Biochemist: The target is a DUF4913 domain-containing protein from Streptomyces.

Target sequence: MPASDVYGDGPEFYFADVFAFVTDYLAITLRRPLDGTSATWCPRWWEHPEAGARLSALWLAWEHLRHDSGLGMTTWWLQHADPHLRVLMDPRQGPFAACSPSKGHTQTPFEPLPVDPYDPS

Starting binder: DLKDMSPEELQKYALENGAYKNAMKRAMKYYVKEYAEENGKELSEITKEEAREVVDKNFYEKLQAMIFYPMSPEEYDELFEEAFEEVWEEIQ

The two are predicted to dock like this:
């Protein structure tokens, strides 16, 4: 795993996929209180569709912005990481609200949003 | 070069580079390994039919959201089938 150099120069992704990004970078980097009242997290984050979508987008933004030697990583934290993590880790309204690091992933998923059928013929 | 790509170009590149398929494969391996452990089996003892059933049971809608790139149902199904076949070959 390319673990030692955040600012690699190659044309390839530094992390092969979103799982590698979360496991080898994000989870190691984020050191926060996860007390269930101010923030929470789910160890099976991929079981939450919104988290998967947000973290995949965040990984791609990281891969793009790491090549900007000026303000790329500052932009990534302030414009991308902070807004996504605020939503994800919100213990009341976020997708991980029923989960925690100690309790793990709760098997009671939230229901999909209701929508009327769409038929664009 | 990644830094020169538009958002649409970057998403297409991630698809073509296999990043989305790799994410599917990691999740598939996780579920098959979990099934094996829960049933007291080594991975070599899992049949292809058992692996497919475990993957099908766990993959409905969850990983489509993880693949943030818009794709048709047909493109998703093709990627899913490729991912499963590769996982099966890798756990032999």
């Amino acid at each position: 795993m390319p673990a030692s150099d955040v600012y690699g120069d190659g044309p390839e992704f530094y992390f092969a996929d979103v799982f590698a990004f979360v496991t080898d970078y994000l989870a190691i980097t984020l050191r926060r209180p996860l007390d269930g009242t101010s923030a929470t997290w789910c160890p099976r984050w991929w079981e939450h569709p919104e988290a998967g979508a947000r973290l995949s987008a965040l990984w791609l933004a990281w891969e793009h912005l790491r090549h900007d030697s000026g303000l790329g990583m500052t932009t990534w934290w302030l414009q991308h990481a902070d807004p996504h993590l605020r939503v994800l880790m919100d213990p009341r309204q976020g997708p991980f609200a029923a989960c925690s690091p100690s309790k793990g992933h709760t098997q009671t998923p939230f229901e999909p949003l209701p929508v009327d059928p769409y038929d664009p013929s | 070069d990644l830094k020169d790509m538009s958002p649409e170009e970057l998403q297409k590149y991630a698809l073509e580079n296999g990043a989305y398929k790799n994410a599917m494969k990691r999740a598939m391996k996780y579920y098959v390994k979990e099934y094996a452990e829960e049933n007291g089996k080594e991975l070599s003892e899992i049949t292809k039919e058992e692996a497919r059933e475990v993957v099908d049971k766990n993959f409905y809608e969850k990983l489509q959201a993880m693949i943030f790139y818009p794709m048709s149902p047909e493109e998703y199904d093709e990627l899913f089938e490729e991912a499963f076949e590769e996982v099966w070959e890798e756990i032999q």

Structural biologist: Every structure and outcome here is computed, and none is measured.

Biochemist: In the first trial, what happens to affinity when the binder gets phenylalanine in place of Leu10 and glutamate in place of Tyr30?

Structural biologist: Predicted affinity falls. Leu10 rests against target Leu60, while Tyr30 lies against target Arg44 and Trp46 and hydrogen-bonds to the arginine. The mutant has no reliable placement on the target, so I can't say which mutation does the harm. The starting binder remains the current lead.

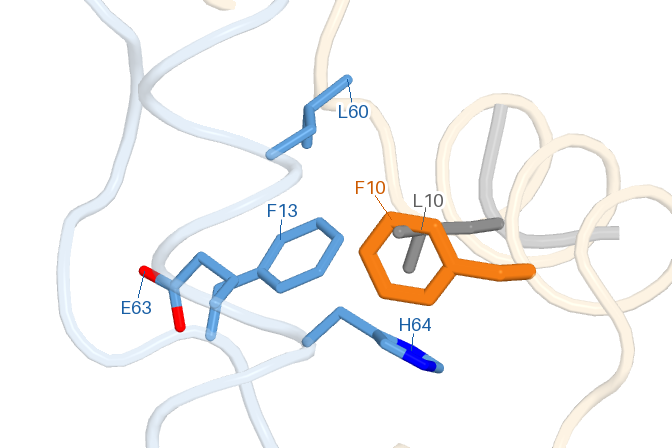
Phenylalanine in place of binder Leu10 near target Phe13, Leu60 and His64, with the old side chain gray, the new one orange and target residues blue. Here and below, any dashes link polar atoms that lie close in one sampled model; only those that persist from model to model count as bonds in the text.

Biochemist: Any binding penalty from tyrosine in place of Met24 and valine in place of Ala27?

Structural biologist: None; it's a predicted bonus, and both enter the current lead. Neither residue at position 24 keeps a contact with the target. Ala27 touches only target Phe19, whereas valine also reaches Trp46, and binder Met66 now nestles against target Ser56. Valine's extra methyl groups probably fill space beside the two aromatic rings, though the mutations aren't tested separately.

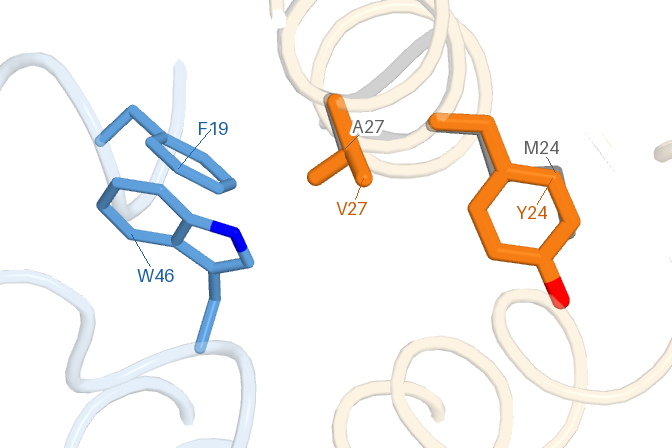
Valine in place of binder Ala27 and tyrosine in place of Met24, with target Phe19 and Trp46.

Biochemist: Do glycine in place of Asp1 and arginine in place of Lys62 make the binder stickier?

Structural biologist: No, less sticky in the prediction, so neither stays. Position 1 grazes target Pro11 either way. Arginine preserves lysine's salt bridge to target Glu47 and adds a hydrogen bond to its backbone. However, binder Ala19 loses its packing against target Asp17, as does binder Met66 against target Ser56, which may outweigh the new bond.

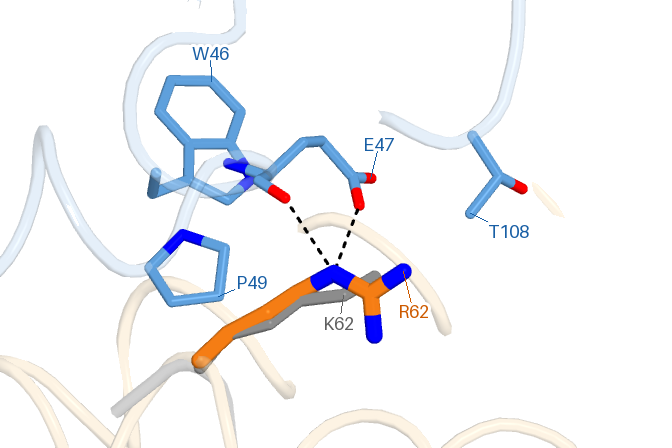
Arginine in place of binder Lys62, with target Trp46, Glu47 and Pro49.

Biochemist: How does affinity respond to isoleucine in place of Ala23 and tryptophan in place of Tyr30?

Structural biologist: Computed affinity falls sharply, and the pair is dropped. Alanine only brushes target Asp17 and Phe19; isoleucine presses on both and on Val18. Tryptophan stays against target Arg44 and Trp46 without tyrosine's hydrogen bond, while binder Tyr31 loses its hold on that Trp46. The added bulk may displace this useful neighbor.

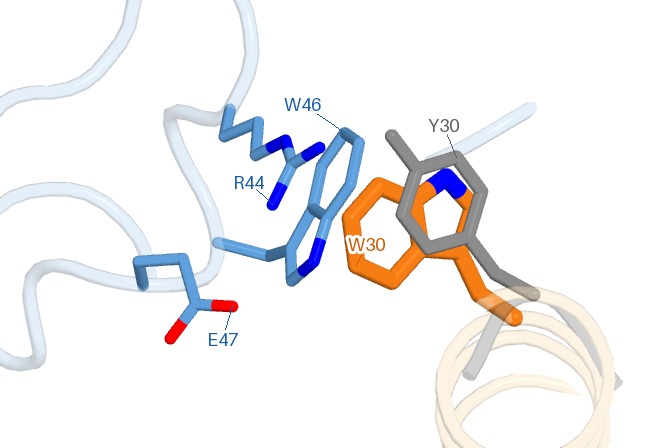
Tryptophan in place of binder Tyr30, with target Arg44, Trp46 and Glu47.

Biochemist: Is there a penalty for leucine in place of Gly18 and tryptophan in place of Glu34?

Structural biologist: Yes, a predicted penalty, so the current lead stands. Position 18 has no lasting target contact before or after. Glu34 forms a salt bridge with target Arg44, which uncharged tryptophan cannot do. The binder docks differently, with Trp34 against target Tyr7, Gly10 and Pro11.

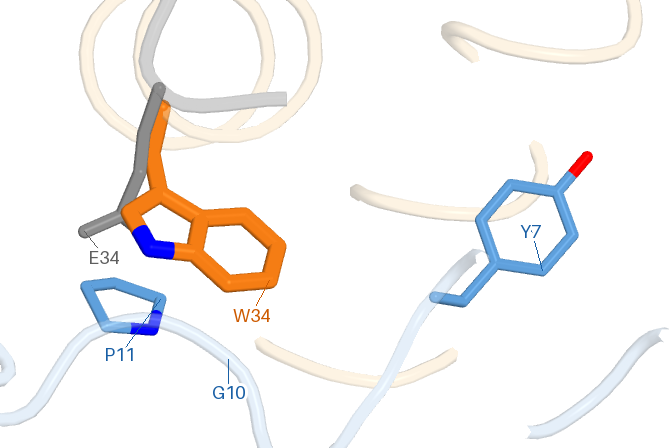
Tryptophan in place of binder Glu34, with target Tyr7, Gly10 and Pro11 and the old binder overlaid on the new pose.

Biochemist: Is the binder stickier with serine in place of Asp1, lysine in place of Arg26 and phenylalanine in place of Tyr30?

Structural biologist: Yes, it's modelled as stickier, and all three carry forward. Serine gives up a marginal touch on target Pro11. Lysine retains arginine's salt bridge to target Asp17 and its contact with Phe19. Phenylalanine still covers target Arg44 and Trp46, suggesting that the ring matters more than tyrosine's hydrogen bond. Binder Lys62 gains contact with target Pro49, but nothing clearly explains the improvement.

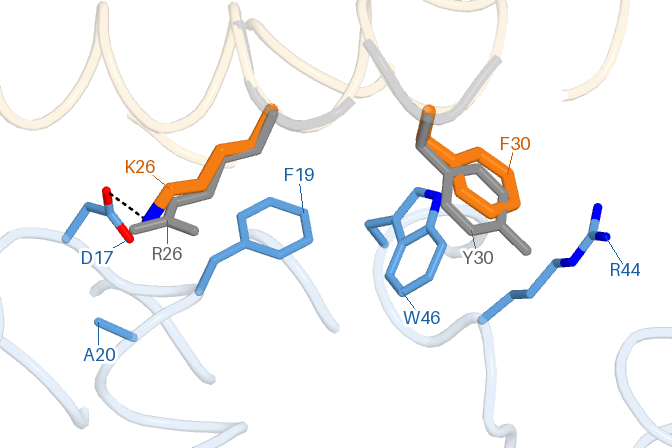
Lysine in place of binder Arg26 and phenylalanine in place of Tyr30, with target Asp17, Phe19, Arg44 and Trp46.

Biochemist: What happens to affinity with proline in place of Ala23 and isoleucine in place of Met66?

Structural biologist: It's predicted to plunge, so both are discarded. Met66 sits among target Phe19, Trp45, Trp46 and Gly52, with a backbone hydrogen bond to Ser56. Here isoleucine reaches only target Pro49. Proline adds target Asp17 and Val18 to alanine's contact with Phe19, but it lacks an amide hydrogen and may distort the binder's second helix.

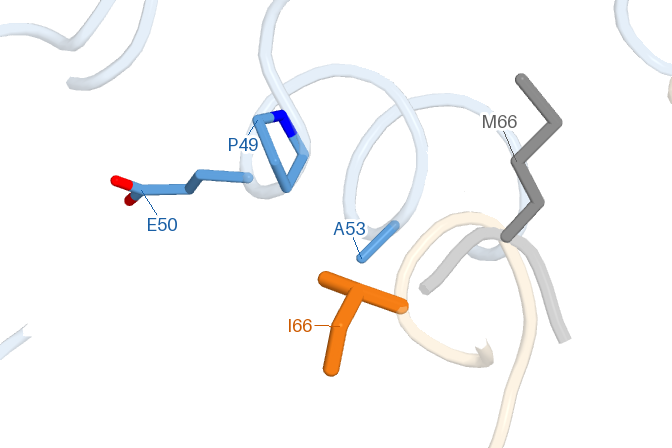
Isoleucine in place of binder Met66, with target Pro49, Glu50 and Ala53 and the old binder overlaid on the new pose.

Biochemist: Any penalty from leucine in place of Val27, aspartate in place of Glu34 and glutamine in place of Met66?

Structural biologist: Yes, a large computed penalty, and none is kept. Leucine touches target Phe19 and Trp46 as valine does. Aspartate loses the salt bridge to target Arg44, plausibly because it is one carbon shorter. Glutamine holds none of methionine's contacts; its polar amide probably suits that aromatic patch poorly.

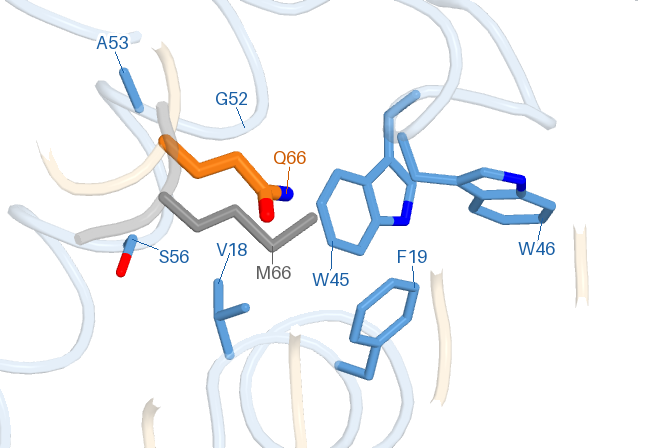
Glutamine in place of binder Met66, with target Phe19, Trp45, Trp46 and Ser56.

Biochemist: Do phenylalanine in place of Ala23 and valine in place of Met66 make it stickier?

Structural biologist: Yes, stickier by prediction, and both join the current lead. Where alanine meets only target Phe19, phenylalanine also meets Val18, Trp45 and Trp46. Valine gives up methionine's aromatic contacts but keeps target Gly52 and the backbone hydrogen bond to Ser56. The mutations look complementary: one side chain shrinks, and a ring from another helix takes over its partners.

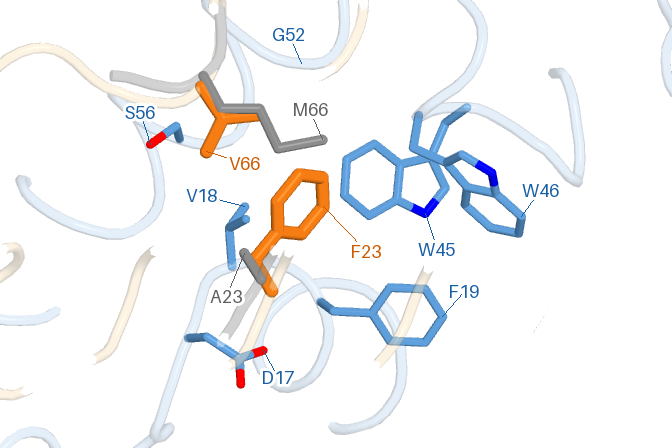
Valine in place of binder Met66 and phenylalanine in place of Ala23, with target Phe19, Trp45, Trp46 and Gly52.

Biochemist: Where does affinity go with histidine in place of Lys3 and phenylalanine in place of Tyr31?

Structural biologist: Far down, in the model, so the current lead is unchanged. Histidine adds target His64 to lysine's contact with His67. Phenylalanine touches target Glu47 but loses tyrosine's hydrogen bonds to Trp46 and Glu47, and binder Val66 loses its bond to target Ser56. I suspect this hydroxyl matters more than the one at position 30.

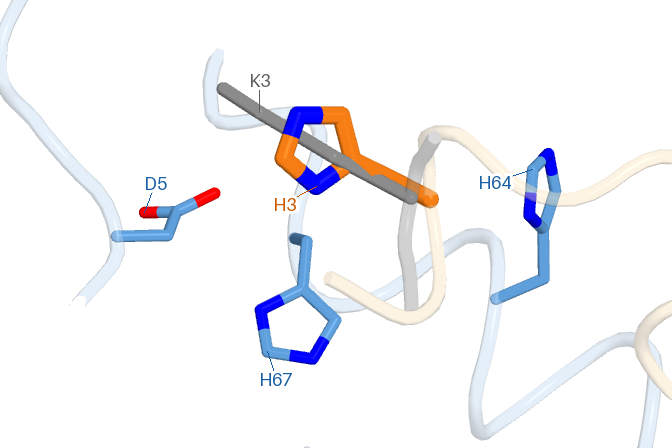
Histidine in place of binder Lys3, with target Asp5, His64 and His67.

Biochemist: Does binding pay a price for proline in place of Val27 and tyrosine in place of Phe30?

Structural biologist: Yes, a steep predicted price, and neither stays. Proline keeps valine's partners, target Phe19 and Trp46, and tyrosine restores the hydrogen bond to target Arg44. Yet binder Ala14, Ala19 and Phe23 lose target Trp59, Phe13 and Trp45, respectively. Earlier leads accommodate Tyr30, so a proline straining the helix is the likelier cause.

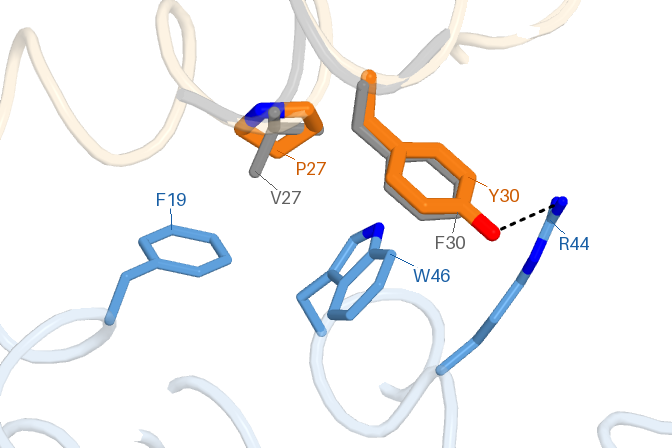
Tyrosine in place of binder Phe30 and proline in place of Val27, with target Phe19, Arg44 and Trp46.

Biochemist: Is it stickier with methionine in place of Ser1 and phenylalanine in place of Val66?

Structural biologist: No, it's expected to be much less sticky, and both are dropped. Methionine gains only a glancing touch on target Pro11. Phenylalanine loses valine's hold on target Gly52 and Ser56. With binder Phe23 already on the neighboring patch, there may be no room for another ring.

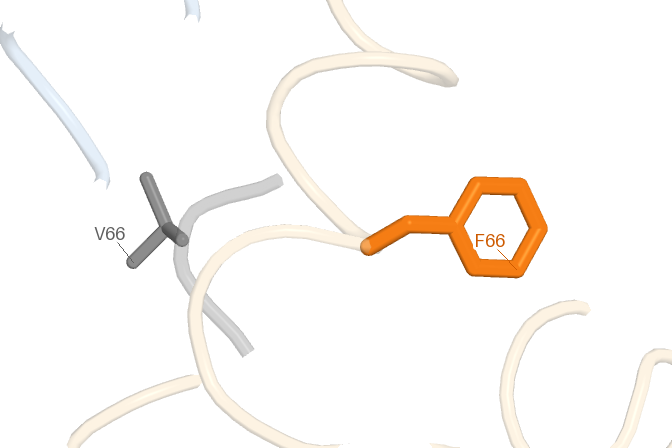
Phenylalanine in place of binder Val66, with the old binder overlaid on the new pose.

Biochemist: What do isoleucine in place of Leu2 and tyrosine in place of Ala19 do to affinity?

Structural biologist: Modelled affinity falls, so the current lead holds. Isoleucine picks up target Glu12 and His67 but loses leucine's contact with Pro11 and backbone hydrogen bond to His64. Tyrosine keeps target Phe13 and Trp59 while trading Asp17 for Ala16. Binder Tyr13 also parts from target Pro11, suggesting that this end of the interface shifts to fit the new shapes.

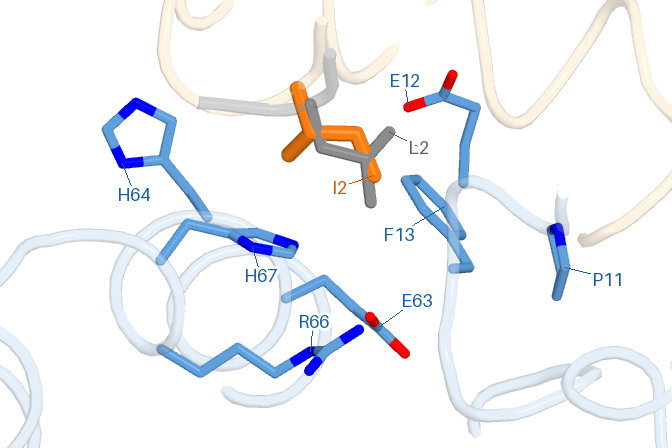
Isoleucine in place of binder Leu2, with target Pro11, Glu12, Phe13, His64 and His67.

Biochemist: Any penalty from lysine in place of Leu10, methionine in place of Phe30 and isoleucine in place of Val66?

Structural biologist: Yes, a heavy one is predicted, and all are rejected. No dependable bound arrangement emerges, so the new contacts are unknown. Lysine brings a charge where leucine meets nonpolar target Phe13 and Leu60, and methionine removes the ring against target Arg44 and Trp46. Either could hurt; isoleucine's share, beside target Gly52, is unclear.

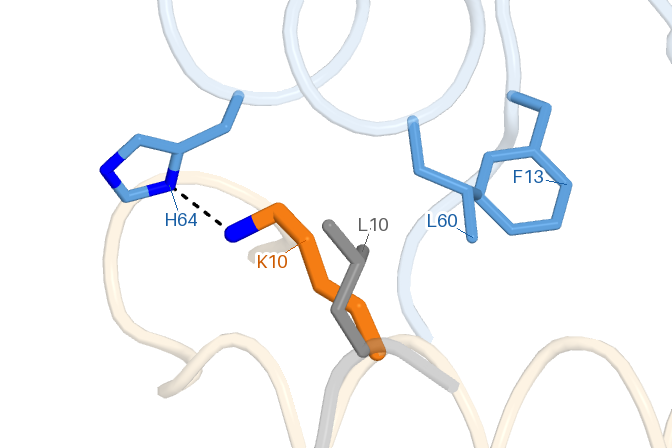
Lysine in place of binder Leu10, with target Phe13, Leu60 and His64.

Biochemist: Do phenylalanine in place of Tyr13, serine in place of Ala14 and glutamine in place of Phe30 make the binder stickier?

Structural biologist: No, far less sticky as computed, so none carries forward. Again the docking is too uncertain to read. In the current lead, Tyr13 hydrogen-bonds to the backbone of target Pro11, Ala14 touches target Phe13 and Trp59, and Phe30 covers target Arg44 and Trp46. Removing that hydroxyl and making two packing residues polar could each contribute.

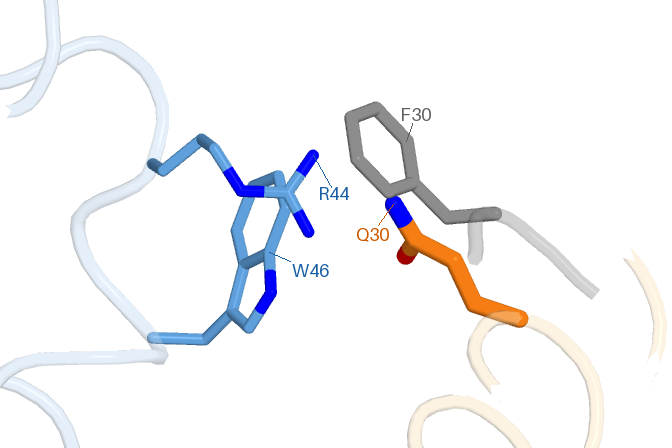
Glutamine in place of binder Phe30, with target Arg44 and Trp46.

Biochemist: What happens to affinity with glycine in place of Lys62 and isoleucine in place of Leu63?

Structural biologist: Predicted affinity rises, making this the current lead. Glycine forfeits the salt bridge to target Glu47 and only skims Pro49, but isoleucine settles against target Trp46, which leucine scarcely reaches. Binder Tyr31 and Tyr60 now lean on target Glu47, with Tyr60 hydrogen-bonding to its backbone. Removing lysine may let these neighbors approach.

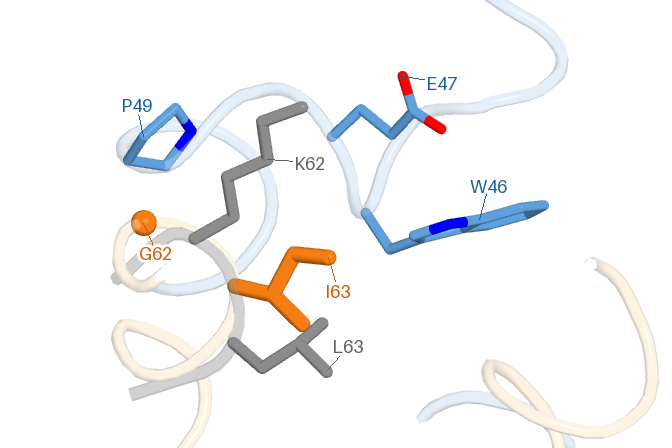
Glycine in place of binder Lys62 and isoleucine in place of Leu63, with target Trp46, Glu47 and Pro49.

Biochemist: Any cost to alanine in place of Ile63 and isoleucine in place of Val66?

Structural biologist: None predicted, and no bonus either, so the current lead stays. Alanine loses target Trp46, but binder Tyr60 moves its hydrogen bond to that residue's backbone and rests against it, perhaps compensating. Isoleucine retains valine's contact with target Gly52 and bond to Ser56, so it appears tolerable in this setting.

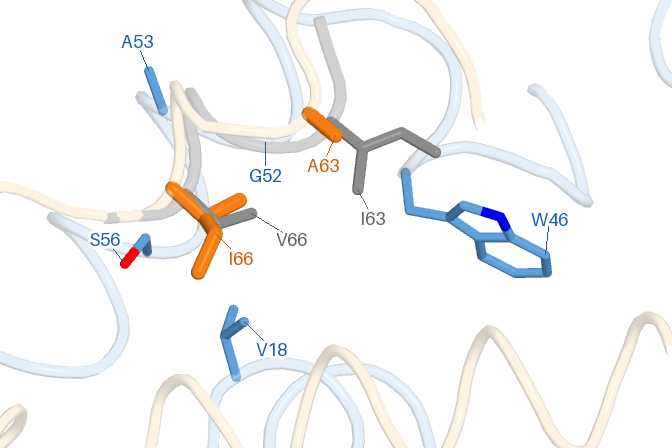
Isoleucine in place of binder Val66 and alanine in place of Ile63, with target Trp46, Gly52 and Ser56.

Biochemist: Is the binder stickier with leucine in place of Ala19 and phenylalanine in place of Tyr20?

Structural biologist: No, it's predicted to be much less sticky, and neither is kept. Leucine retains target Phe13 and Trp59 but loses Asp17, while either ring at position 20 hardly meets the target. Binder Ala14, Tyr31 and Val66 all lose some packing, so extra bulk at position 19 may wedge the surfaces apart.

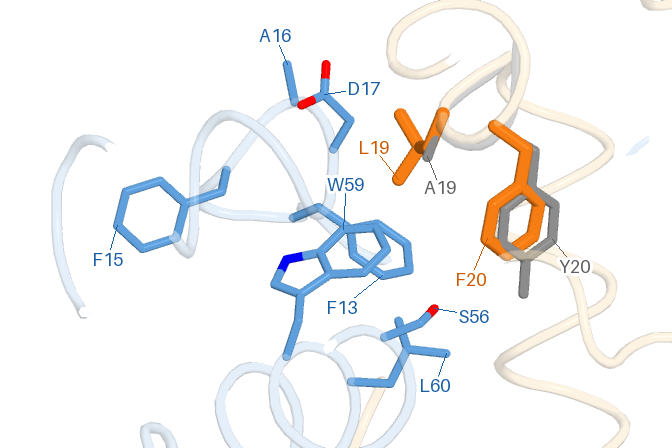
Leucine in place of binder Ala19 and phenylalanine in place of Tyr20, with target Phe13, Asp17, Ser56 and Trp59.

Biochemist: Which design comes out best overall?

Structural biologist: The one carrying Ser1, Phe23, Tyr24, Lys26, Val27, Phe30, Gly62, Ile63 and Val66. It is predicted to bind far better than the starting binder, with a confidently modelled interface.

Final binder: SLKDMSPEELQKYALENGAYKNFYKKVMKFYVKEYAEENGKELSEITKEEAREVVDKNFYEGIQAVIFYPMSPEEYDELFEEAFEEVWEEIQ

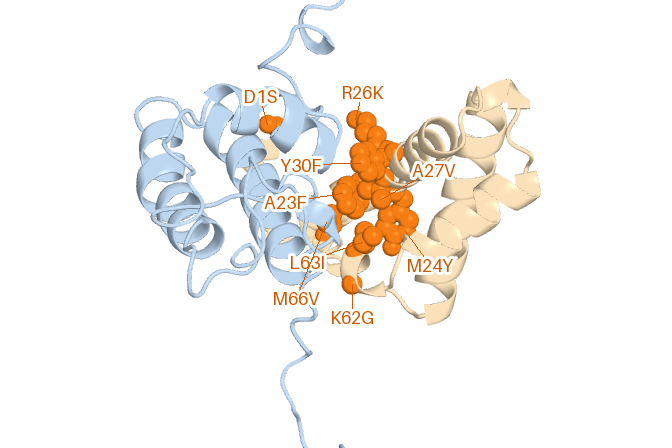
The whole final complex, with the target pale blue, the binder pale orange and side chains that differ from the start as orange spheres.

Biochemist: So what does this target want from a binder?

Structural biologist: The predictions favor nonpolar cover for target Phe19, Trp45 and Trp46, supplied by binder Phe23, Val27, Phe30 and the apparently more dispensable Ile63. Alongside Phe23, they favor a compact aliphatic residue at binder position 66 that keeps the backbone bond to target Ser56. Around target Phe13, they favor binder Leu2, Leu10 and Tyr13, with small alanines at 14 and 19. The favored polar links run from binder Lys26 to target Asp17, binder Glu34 to target Arg44, and binder Tyr31 to target Trp46 and Glu47.

Because the mutations come in groups, individual preferences remain inferences. Still, the predictions argue against proline in the binder's second helix, bulk at 19, a ring at 66 alongside Phe23, and charged or strongly polar side chains at 10, 30 or 66.